A histidine on an exposed loop was the landmark of this site: in the starting model, residues from all three heavy-chain binding loops of an antibody Fv gathered around it. It belonged to our target, a bacterial cupin type-2 domain-containing protein. Every structure and binding outcome here was computed, and none was measured.

The target sequence: MNLLHPLPLARHEESFTDILARPGLRIERIVSHGQVTPPDAPYDQSHEEWVLLLAGAARLWLEDHGEVALEPGDSLLIPAHVRHRVIYTQADPPTIWLAVHLEG

The starting antibody: VH: QVQLVQSGAEVKKPGASVKVSCKASGYTFTKAVMHWVRQAPGQGLEWMGYIKPKKGDAKYNEKFKGKATMTSDTSASTAYMELSSLRSDDTAVYYCAREILSFYIPDWYWGQGTTVTVSS VL: DIVMTQSPSTLSASVGDRVTITCKASQSVRFSLAWYQQKPGKAPKLLISDTKFRASGVPSRFSGSGSGTEFTLTISSLQPDDFATYFCQQIIVSPRTFGQGTKLEIK

Co-folded model of the target and the binder:
Amino acid sequence: MNLLHPLPLARHEESFTDILARPGLRIERIVSHGQVTPPDAPYDQSHEEWVLLLAGAARLWLEDHGEVALEPGDSLLIPAHVRHRVIYTQADPPTIWLAVHLEG
Amino acid sequence: QVQLVQSGAEVKKPGASVKVSCKASGYTFTKAVMHWVRQAPGQGLEWMGYIKPKKGDAKYNEKFKGKATMTSDTSASTAYMELSSLRSDDTAVYYCAREILSFYIPDWYWGQGTTVTVSS
Amino acid sequence: DIVMTQSPSTLSASVGDRVTITCKASQSVRFSLAWYQQKPGKAPKLLISDTKFRASGVPSRFSGSGSGTEFTLTISSLQPDDFATYFCQQIIVSPRTFGQGTKLEIK
Repeated sequence: MNLLHPLPLARHEESFTDILARPGLRIERIVSHGQVTPPDAPYDQSHEEWVLLLAGAARLWLEDHGEVALEPGDSLLIPAHVRHRVIYTQADPPTIWLAVHLEG
Repeated sequence: QVQLVQSGAEVKKPGASVKVSCKASGYTFTKAVMHWVRQAPGQGLEWMGYIKPKKGDAKYNEKFKGKATMTSDTSASTAYMELSSLRSDDTAVYYCAREILSFYIPDWYWGQGTTVTVSS
Repeated sequence: DIVMTQSPSTLSASVGDRVTITCKASQSVRFSLAWYQQKPGKAPKLLISDTKFRASGVPSRFSGSGSGTEFTLTISSLQPDDFATYFCQQIIVSPRTFGQGTKLEIK
């Protein structure tokens, strides 16, 4: 399966595609077209999430760590209960992520 | 075996305060986040926030900032939630819930609930 | 805040029936949705987490499906013990939010 092609046609919202889902492990592809996390609803997850940027560009804000910029090939481990927001994603060409959700 | 035992029912007048306790056993108290949730009579569940017992830092639902104060006593394996300036619409059952992240799925283990009644 | 909306609010059914309860989120919660069962005077009990994974000891007649903003809980053959109130909860953003509940009553 190629994660860079084909992409969903819709561009008005992020798309999330399950690659693998099992108890304690979920792998998904995310395609973003400039979407960001709403400021009043930051992520605060019970589990760890490892993200890899495959294409495009992104910036995240992580509680107690500040802002992190990602380019293709960059990865980031987001610990459990660290609040975070995606504050920028490149729209064109779109931003493509691989996210691995890990039970710690 | 995990247990969360909450303090008994409370009847209070408007303007008073109440402190609900949640005593934990059967796991390492400092390794799990403790949530607080309320349920008003005939109503759904509302998440109030959580406390990380190790450092004692709490995160609140904005709706309950200034109303609720969450603390913990690691030597007693007990979490506390204090409600101040009680009003009749604070009447509810208040639950503590331990967040567990098991090998397979995240889960909450709930205390039995503490009924707080605020009446004139 | 992510608003979780359940339908129906009340459902009447008989033992042996197949029932479906729907939960809609005001924005995507990806797969991070849990289902709880609550009986009168008792704390909620987890049935399903991460959309479709049953908690330990939960009978296989309970199943979950969905993604993004629309999710379902299905009970394939109702048993007497299944008459209760059911809640969904999103478990991905702060504040964590619950649906308003669905009361499943005996017909």

Numbering runs sequentially along each chain, not by an antibody scheme. Antibody residues carry VH or VL, and residues without a chain label are the target's.

That histidine was His81, met by VH Val33, VH Tyr50, VH Lys52 and VH Glu99. Beside it, CDR-L3 lay along the loop from Ala41 to Ser46, while CDR-L1 and CDR-L2 reached the strands around Arg26. Each mutant was made from the best design so far, the incumbent, and compared with it.

The first mutant was VH Val33→Asp + VH Phe103→Ile. The valine had rested against His81, and the phenylalanine's backbone had hydrogen-bonded to Glu103. The result was a large predicted loss, with no reliable placement on the target. Burying a carboxylate beside His81 may have been costly, but either change could have been responsible.

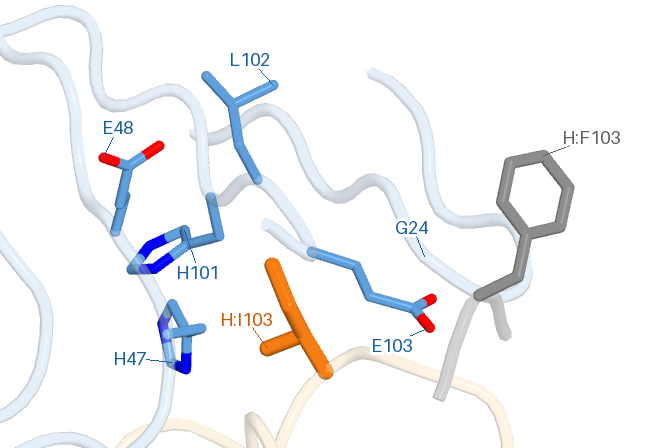
VH Phe103→Ile laid onto the earlier pose near Gly24, His47 and Glu103, with the old side chain gray, the new one orange and target residues blue. Each close-up shows one of several predicted models, with close polar atoms joined by dashes; only those that persist from model to model count as bonds in the text.

VL Arg30→Ile replaced a CDR-L1 arginine that lay against Phe16, formed salt bridges with Glu28 and Glu49, and hydrogen-bonded to His101. Predicted affinity fell sharply, and the complex could no longer be modelled with confidence. This acidic patch probably needed a long, positive side chain, and isoleucine offered neither reach nor charge.

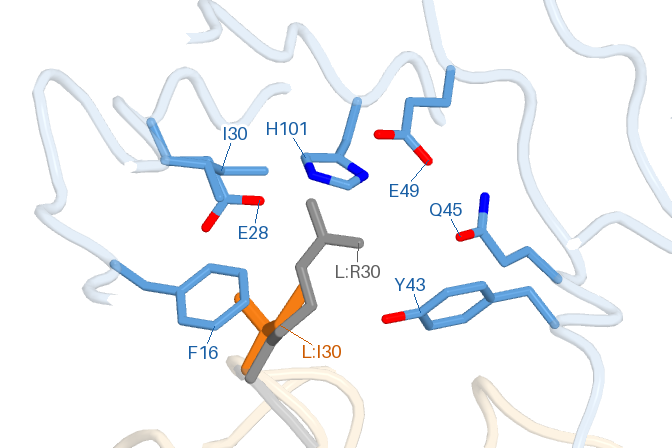
VL Arg30→Ile with Phe16, Glu28, Glu49 and His101.

VL Val93→Ile added a carbon to a CDR-L3 residue nestled against Ala41, Pro42 and Tyr43. The mutant ranked worse. Isoleucine kept Ala41 and Tyr43 but lost Pro42, and the salt bridge from VL Arg30 to Glu49 disappeared. The extra bulk may have nudged the light chain out of position.

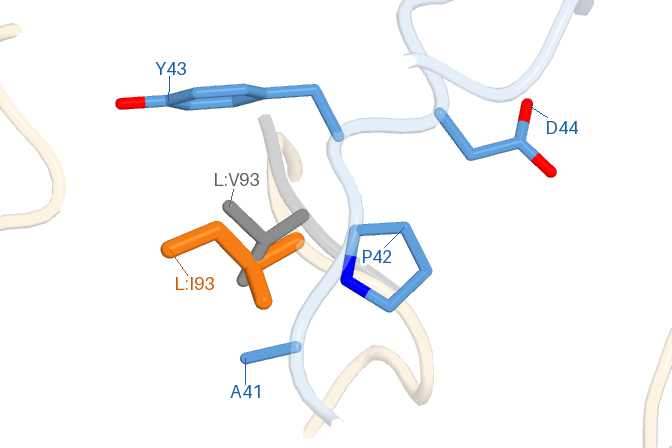
VL Val93→Ile beside Ala41, Pro42 and Tyr43.

Next came VH Val33→Leu + VL Phe53→Met. The valine had touched His81, and the CDR-L2 phenylalanine had covered Arg22 and Pro23. The predicted effect was negative. Leucine still met His81, but methionine only grazed Pro23, and VH Leu101 left His47. A flat ring plausibly suited Arg22 and Pro23 better than a flexible chain, though the changes were not separated.

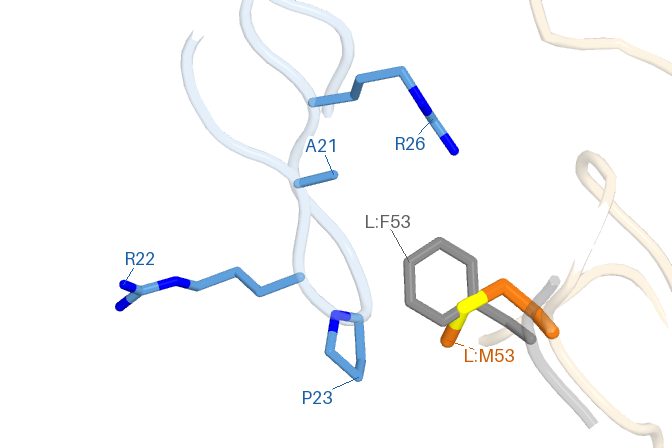
VL Phe53→Met near Ala21, Arg22 and Pro23.

In VH Tyr104→Leu + VL Ser94→Pro, the CDR-H3 tyrosine had only brushed Pro23, Gly24 and Glu103, while the serine had shared a backbone hydrogen bond with Pro42. Predicted affinity was about unchanged, and the incumbent stayed. Leucine skimmed Pro23. Proline, which has no amide hydrogen, gave up the bond but settled against Asp44 and Arg83, so gains and losses may have cancelled.

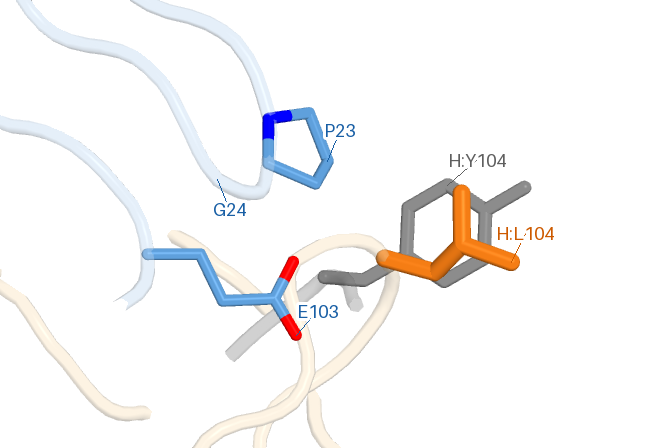
VH Tyr104→Leu near Pro23, Gly24 and Glu103.

VH Ser102→Tyr + VL Phe31→Glu altered a serine that scarcely reached Glu103 and a ring lying on Arg26 and His101. This pair was expected to hurt badly, and no dependable pose emerged. Glutamate might seem a good partner for Arg26, but it removed aromatic surface and brought negative charge toward Glu28. The tyrosine could also have crowded CDR-H3.

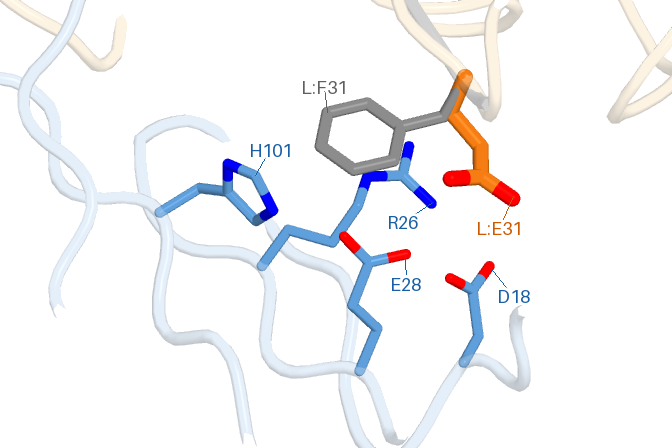
VL Phe31→Glu laid onto the earlier pose, with Asp18, Arg26, Glu28 and His101.

VL Phe31→His + VL Val93→Asp changed that same ring over Arg26 and His101, together with the valine on Ala41, Pro42 and Tyr43. It ranked far worse and gave no trustworthy complex. Both changes put polar groups where nonpolar ones had packed, which probably made these surfaces harder to bury.

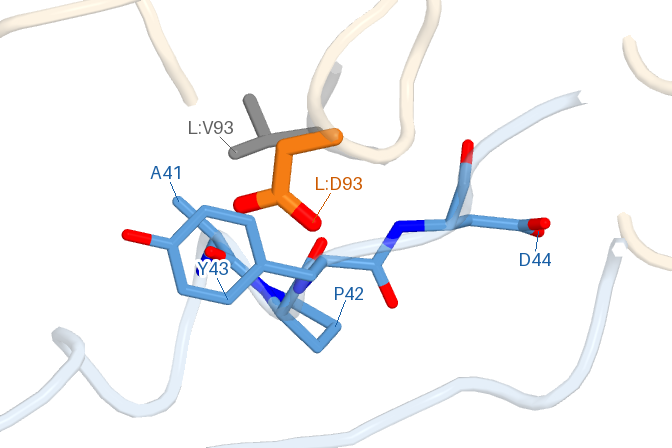
VL Val93→Asp laid onto the earlier pose beside Ala41, Pro42 and Tyr43.

VH Ala32→Ser + VH Phe103→Gly involved a CDR-H1 alanine with no lasting contact and the phenylalanine whose backbone bonded to Glu103. This brought a predicted gain, and both changes entered the incumbent. Serine stayed clear of the target, and glycine only brushed Pro23, Gly24 and Glu103. Next door, however, VH Tyr104 now hydrogen-bonded to Arg26 and pressed on His101, while VH Tyr50 gained a bond to His81. Glycine's flexibility may have let CDR-H3 seat its tyrosine, although the serine could have contributed.

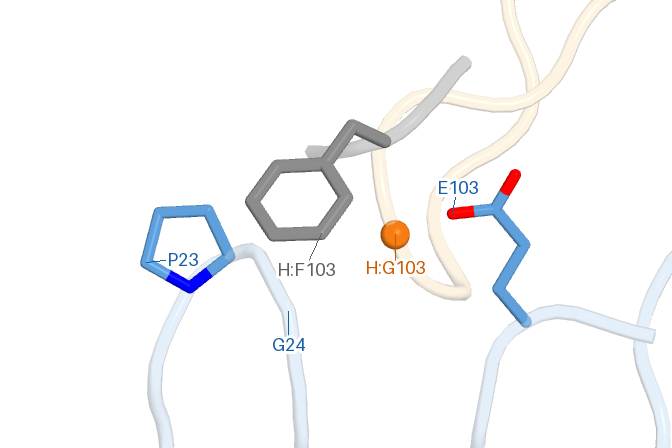
VH Phe103→Gly near Pro23, Gly24 and Glu103.

VH Tyr50→Asn + VH Tyr104→Trp exchanged two tyrosines. The first had packed against and hydrogen-bonded to Asp44 and His81; the second now lay among Pro23 to Arg26, His47, His101 and Leu102. Predicted affinity fell. Asparagine hardly reached His81. Tryptophan bonded to the backbones of Arg22 and Leu25 but lost Pro23, His101 and Leu102, so its new bonds apparently did not repay what the pair gave up.

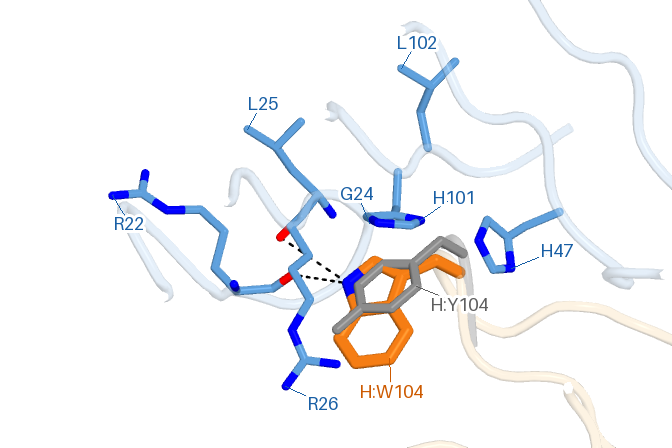
VH Tyr104→Trp among Arg22, Leu25, Arg26, His47 and His101.

In VH Lys52→Ile + VL Ile92→Leu, the lysine had leaned on His81 and bonded to its backbone. The isoleucine had touched Tyr43 and Gln45 while pairing backbones with Asp44. The predicted effect was strongly negative. No convincing pose remained, so there were no new contacts to explain it.

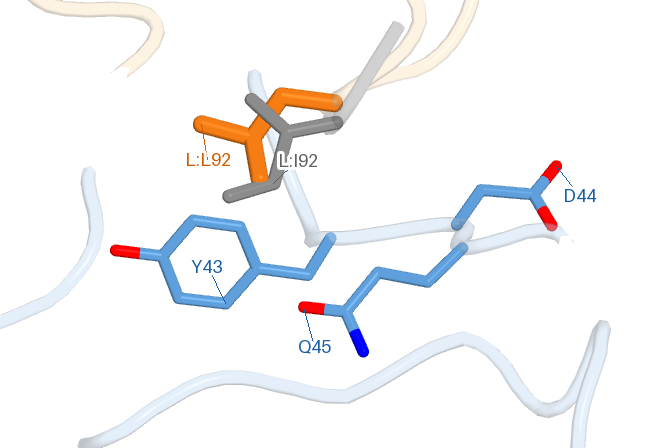
VL Ile92→Leu with Tyr43, Asp44 and Gln45.

VH Asp57→Lys + VH Trp108→Tyr changed residues in CDR-H2 and CDR-H3 that had no stable contact with the target. The mutant ranked better and became the incumbent. The lysine formed a salt bridge with Asp64, and VH Lys59 gained a bond to the His81 backbone, though some contacts lapsed, including that of VL Val93 with Pro42. Reversing a charge near an acidic surface was the likeliest explanation, but the tyrosine, still out of contact, might have acted indirectly.

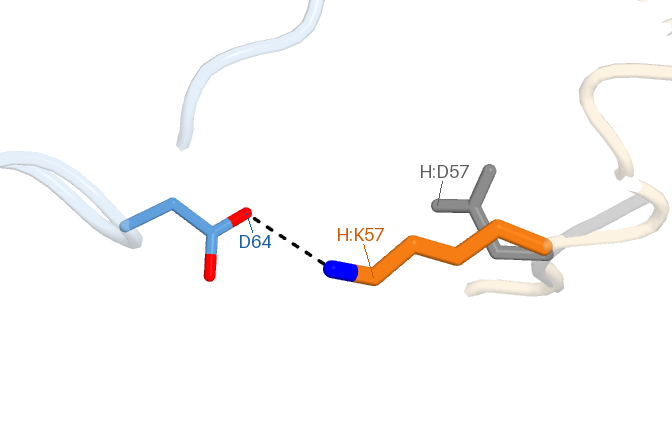
VH Asp57→Lys with Asp64.

VH Leu101→Ser + VL Phe53→Tyr replaced a leucine resting on Ser46 and a ring spanning Ala21, Arg22 and Pro23. A large predicted loss followed. Serine touched Glu103 instead of Ser46, tyrosine lost Ala21, and VL Arg30 lost its bond to His101. Removing nonpolar bulk from CDR-H3 probably mattered, and the ring's new hydroxyl may have added to the cost.

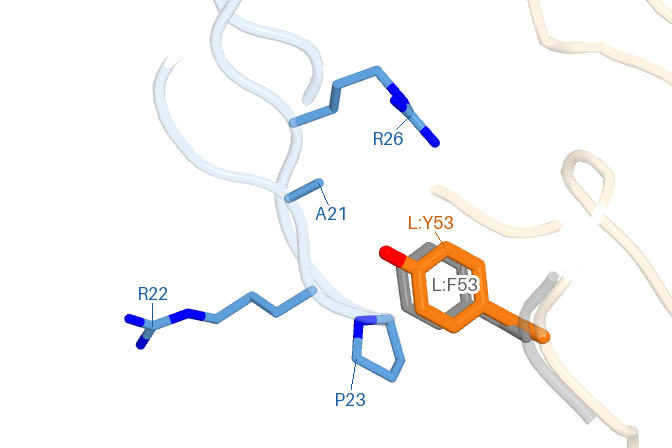
VL Phe53→Tyr near Ala21, Arg22 and Pro23.

VH Leu101→Ile + VH Gly103→Arg took the same leucine on Ser46 and the glycine that skimmed Pro23, Gly24 and Glu103. Predicted affinity fell steeply. The new residues made much the same contacts, and arginine found no salt bridge with Glu103. Further along, VH Tyr104 lost Leu102 and VH Ile105 lost Pro23, suggesting that the loop had been unseated.

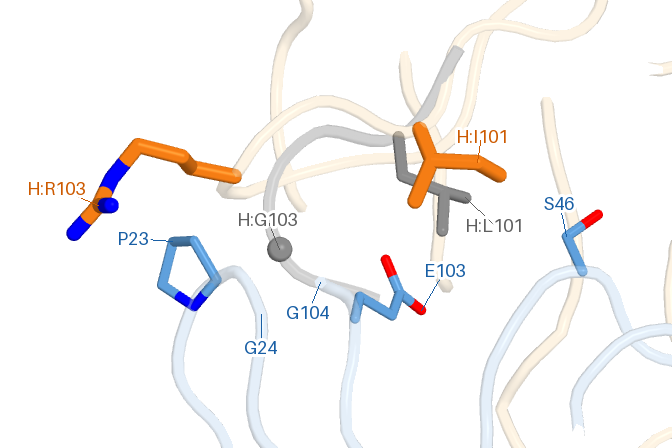
VH Leu101→Ile + VH Gly103→Arg with Pro23, Gly24, Ser46 and Glu103.

VH Gly103→Leu changed only that glycine, with its faint hold on Pro23, Gly24 and Glu103. It ranked far worse. Leucine itself gained contacts, packing against Gly24 and Glu103 and pairing backbones with Gly24. But VH Tyr104 lost its packing on His101 and its backbone bond to His47, and VH Pro106 left Ser46. A bulky side chain here seemed to come at its neighbours' expense, consistent with the phenylalanine, isoleucine and arginine seen earlier.

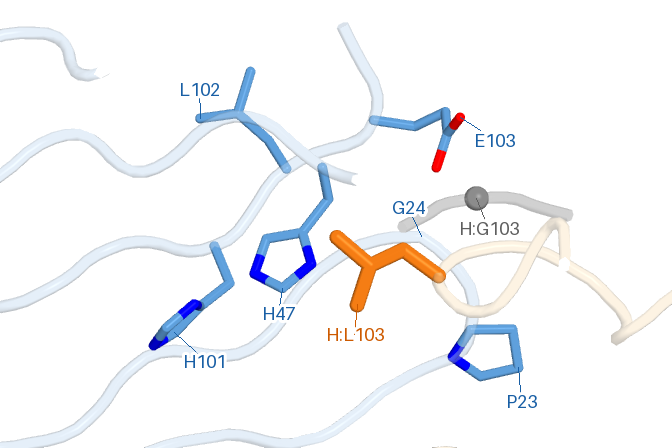
VH Gly103→Leu with Gly24, His47, His101 and Glu103.

VL Ser94→Ile removed a serine that shared a backbone bond with Pro42 and by now also hydrogen-bonded to Arg83. The change was expected to help, and it was carried forward. Isoleucine lost those bonds and packed against Asp44, while VH Lys59 gained a salt bridge to Asp44 and VH Tyr50 regained its bond to His81. Some light-chain contacts went, including the salt bridge from VL Asp50 to Arg26. A snugger fit around Asp44 may have outweighed them; proline had also packed there, in a pair with no net effect.

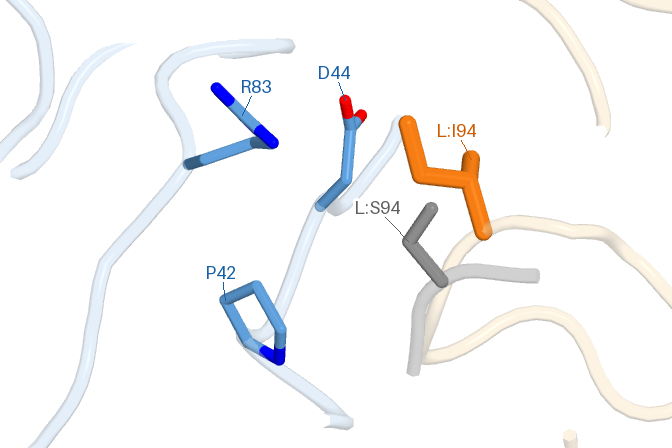
VL Ser94→Ile with Pro42, Asp44 and Arg83.

In VH Leu101→Ser + VL Ile92→Leu, the leucine had covered Ser46 and His47, and the isoleucine had touched Tyr43 and paired backbones with Asp44. The predicted effect was negative. VL Leu92 preserved those contacts and added Gln45, whereas serine merely grazed Glu103 and Gly104. That pointed to the lost CDR-H3 packing as the likelier cause.

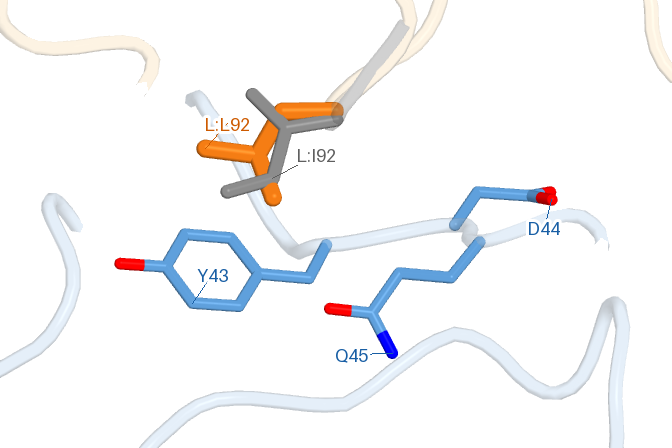
VL Ile92→Leu beside Tyr43, Asp44 and Gln45.

VH Thr30→Ala + VH Lys52→Ile changed a threonine with no regular contact and the lysine that held His81 by packing and a bond to its backbone. It ranked about level, leaving the incumbent in place. Alanine stayed away and isoleucine scarcely met His81, but VH Tyr104 gained a backbone bond with Pro23 and VL Arg96 a salt bridge with Asp44, perhaps in compensation. The earlier collapse involving VH Lys52→Ile therefore seemed to depend on its partner change or its background.

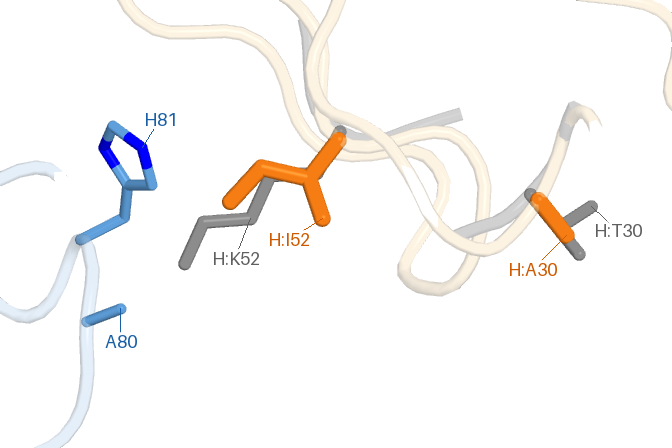
VH Thr30→Ala + VH Lys52→Ile with Ala80 and His81.

VH Asp107→Lys + VL Val93→Ile altered a CDR-H3 aspartate without a steady partner and the valine on Ala41 and Tyr43. The predicted effect was roughly neutral, and neither change was kept. Lysine found no partner either, and isoleucine matched the valine's contacts. It may have cost less this time because the Pro42 contact was already gone, or the lysine may have offset it.

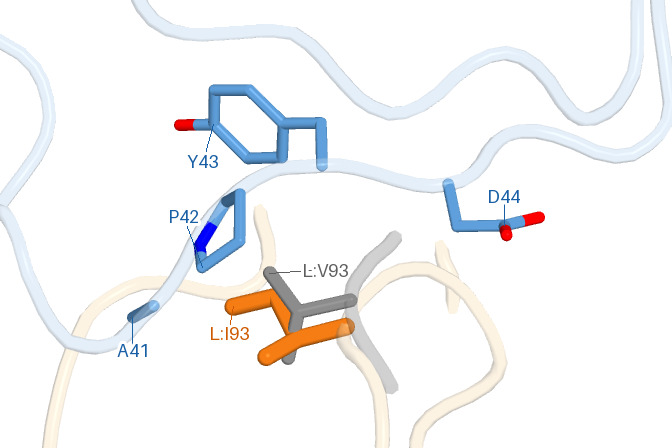
VL Val93→Ile near Ala41, Pro42 and Tyr43.

The best design overall thus carried VH Ala32→Ser + VH Asp57→Lys + VH Phe103→Gly + VH Trp108→Tyr + VL Ser94→Ile. It ranked far better than the start, and its interface was predicted with confidence.

Its sequence: VH: QVQLVQSGAEVKKPGASVKVSCKASGYTFTKSVMHWVRQAPGQGLEWMGYIKPKKGKAKYNEKFKGKATMTSDTSASTAYMELSSLRSDDTAVYYCAREILSGYIPDYYWGQGTTVTVSS VL: DIVMTQSPSTLSASVGDRVTITCKASQSVRFSLAWYQQKPGKAPKLLISDTKFRASGVPSRFSGSGSGTEFTLTISSLQPDDFATYFCQQIIVIPRTFGQGTKLEIK

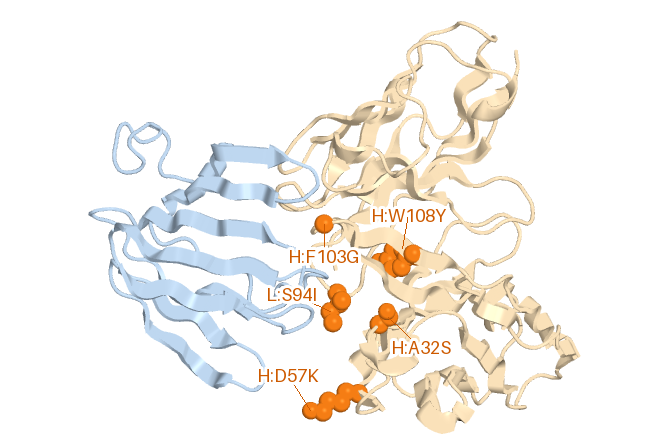
The whole final complex, with the target pale blue, the antibody pale orange and side chains that differ from the start as orange spheres.

So what did this target want? The predictions favored positive side chains facing its acids: VL Arg30 at Glu28 and Glu49, and VH Lys59 at Asp44 and Glu63. VH Lys57 fitted that pattern, though its bridge to Asp64 was not among the final contacts. They favored aromatic rings, with VH Tyr50 on Asp44 and His81, VL Phe31 on Arg26 and His101, and VL Phe53 across Ala21 to Pro23. Along the loop from Ala41 to His47, they favored nonpolar packing by VL Ile92, VL Val93, VL Ile94 and VH Leu101, with hydrogen bonds from VH Glu99 and VL Arg96.

They disfavored removing the VL Arg30 charge and, on the evidence of paired changes, putting polar residues at VL 31, VL 93 or VH 101. They also disfavored bulk at VH 103, where a glycine that hardly met the target appeared to let VH Tyr104 settle among Arg26, His47 and His101.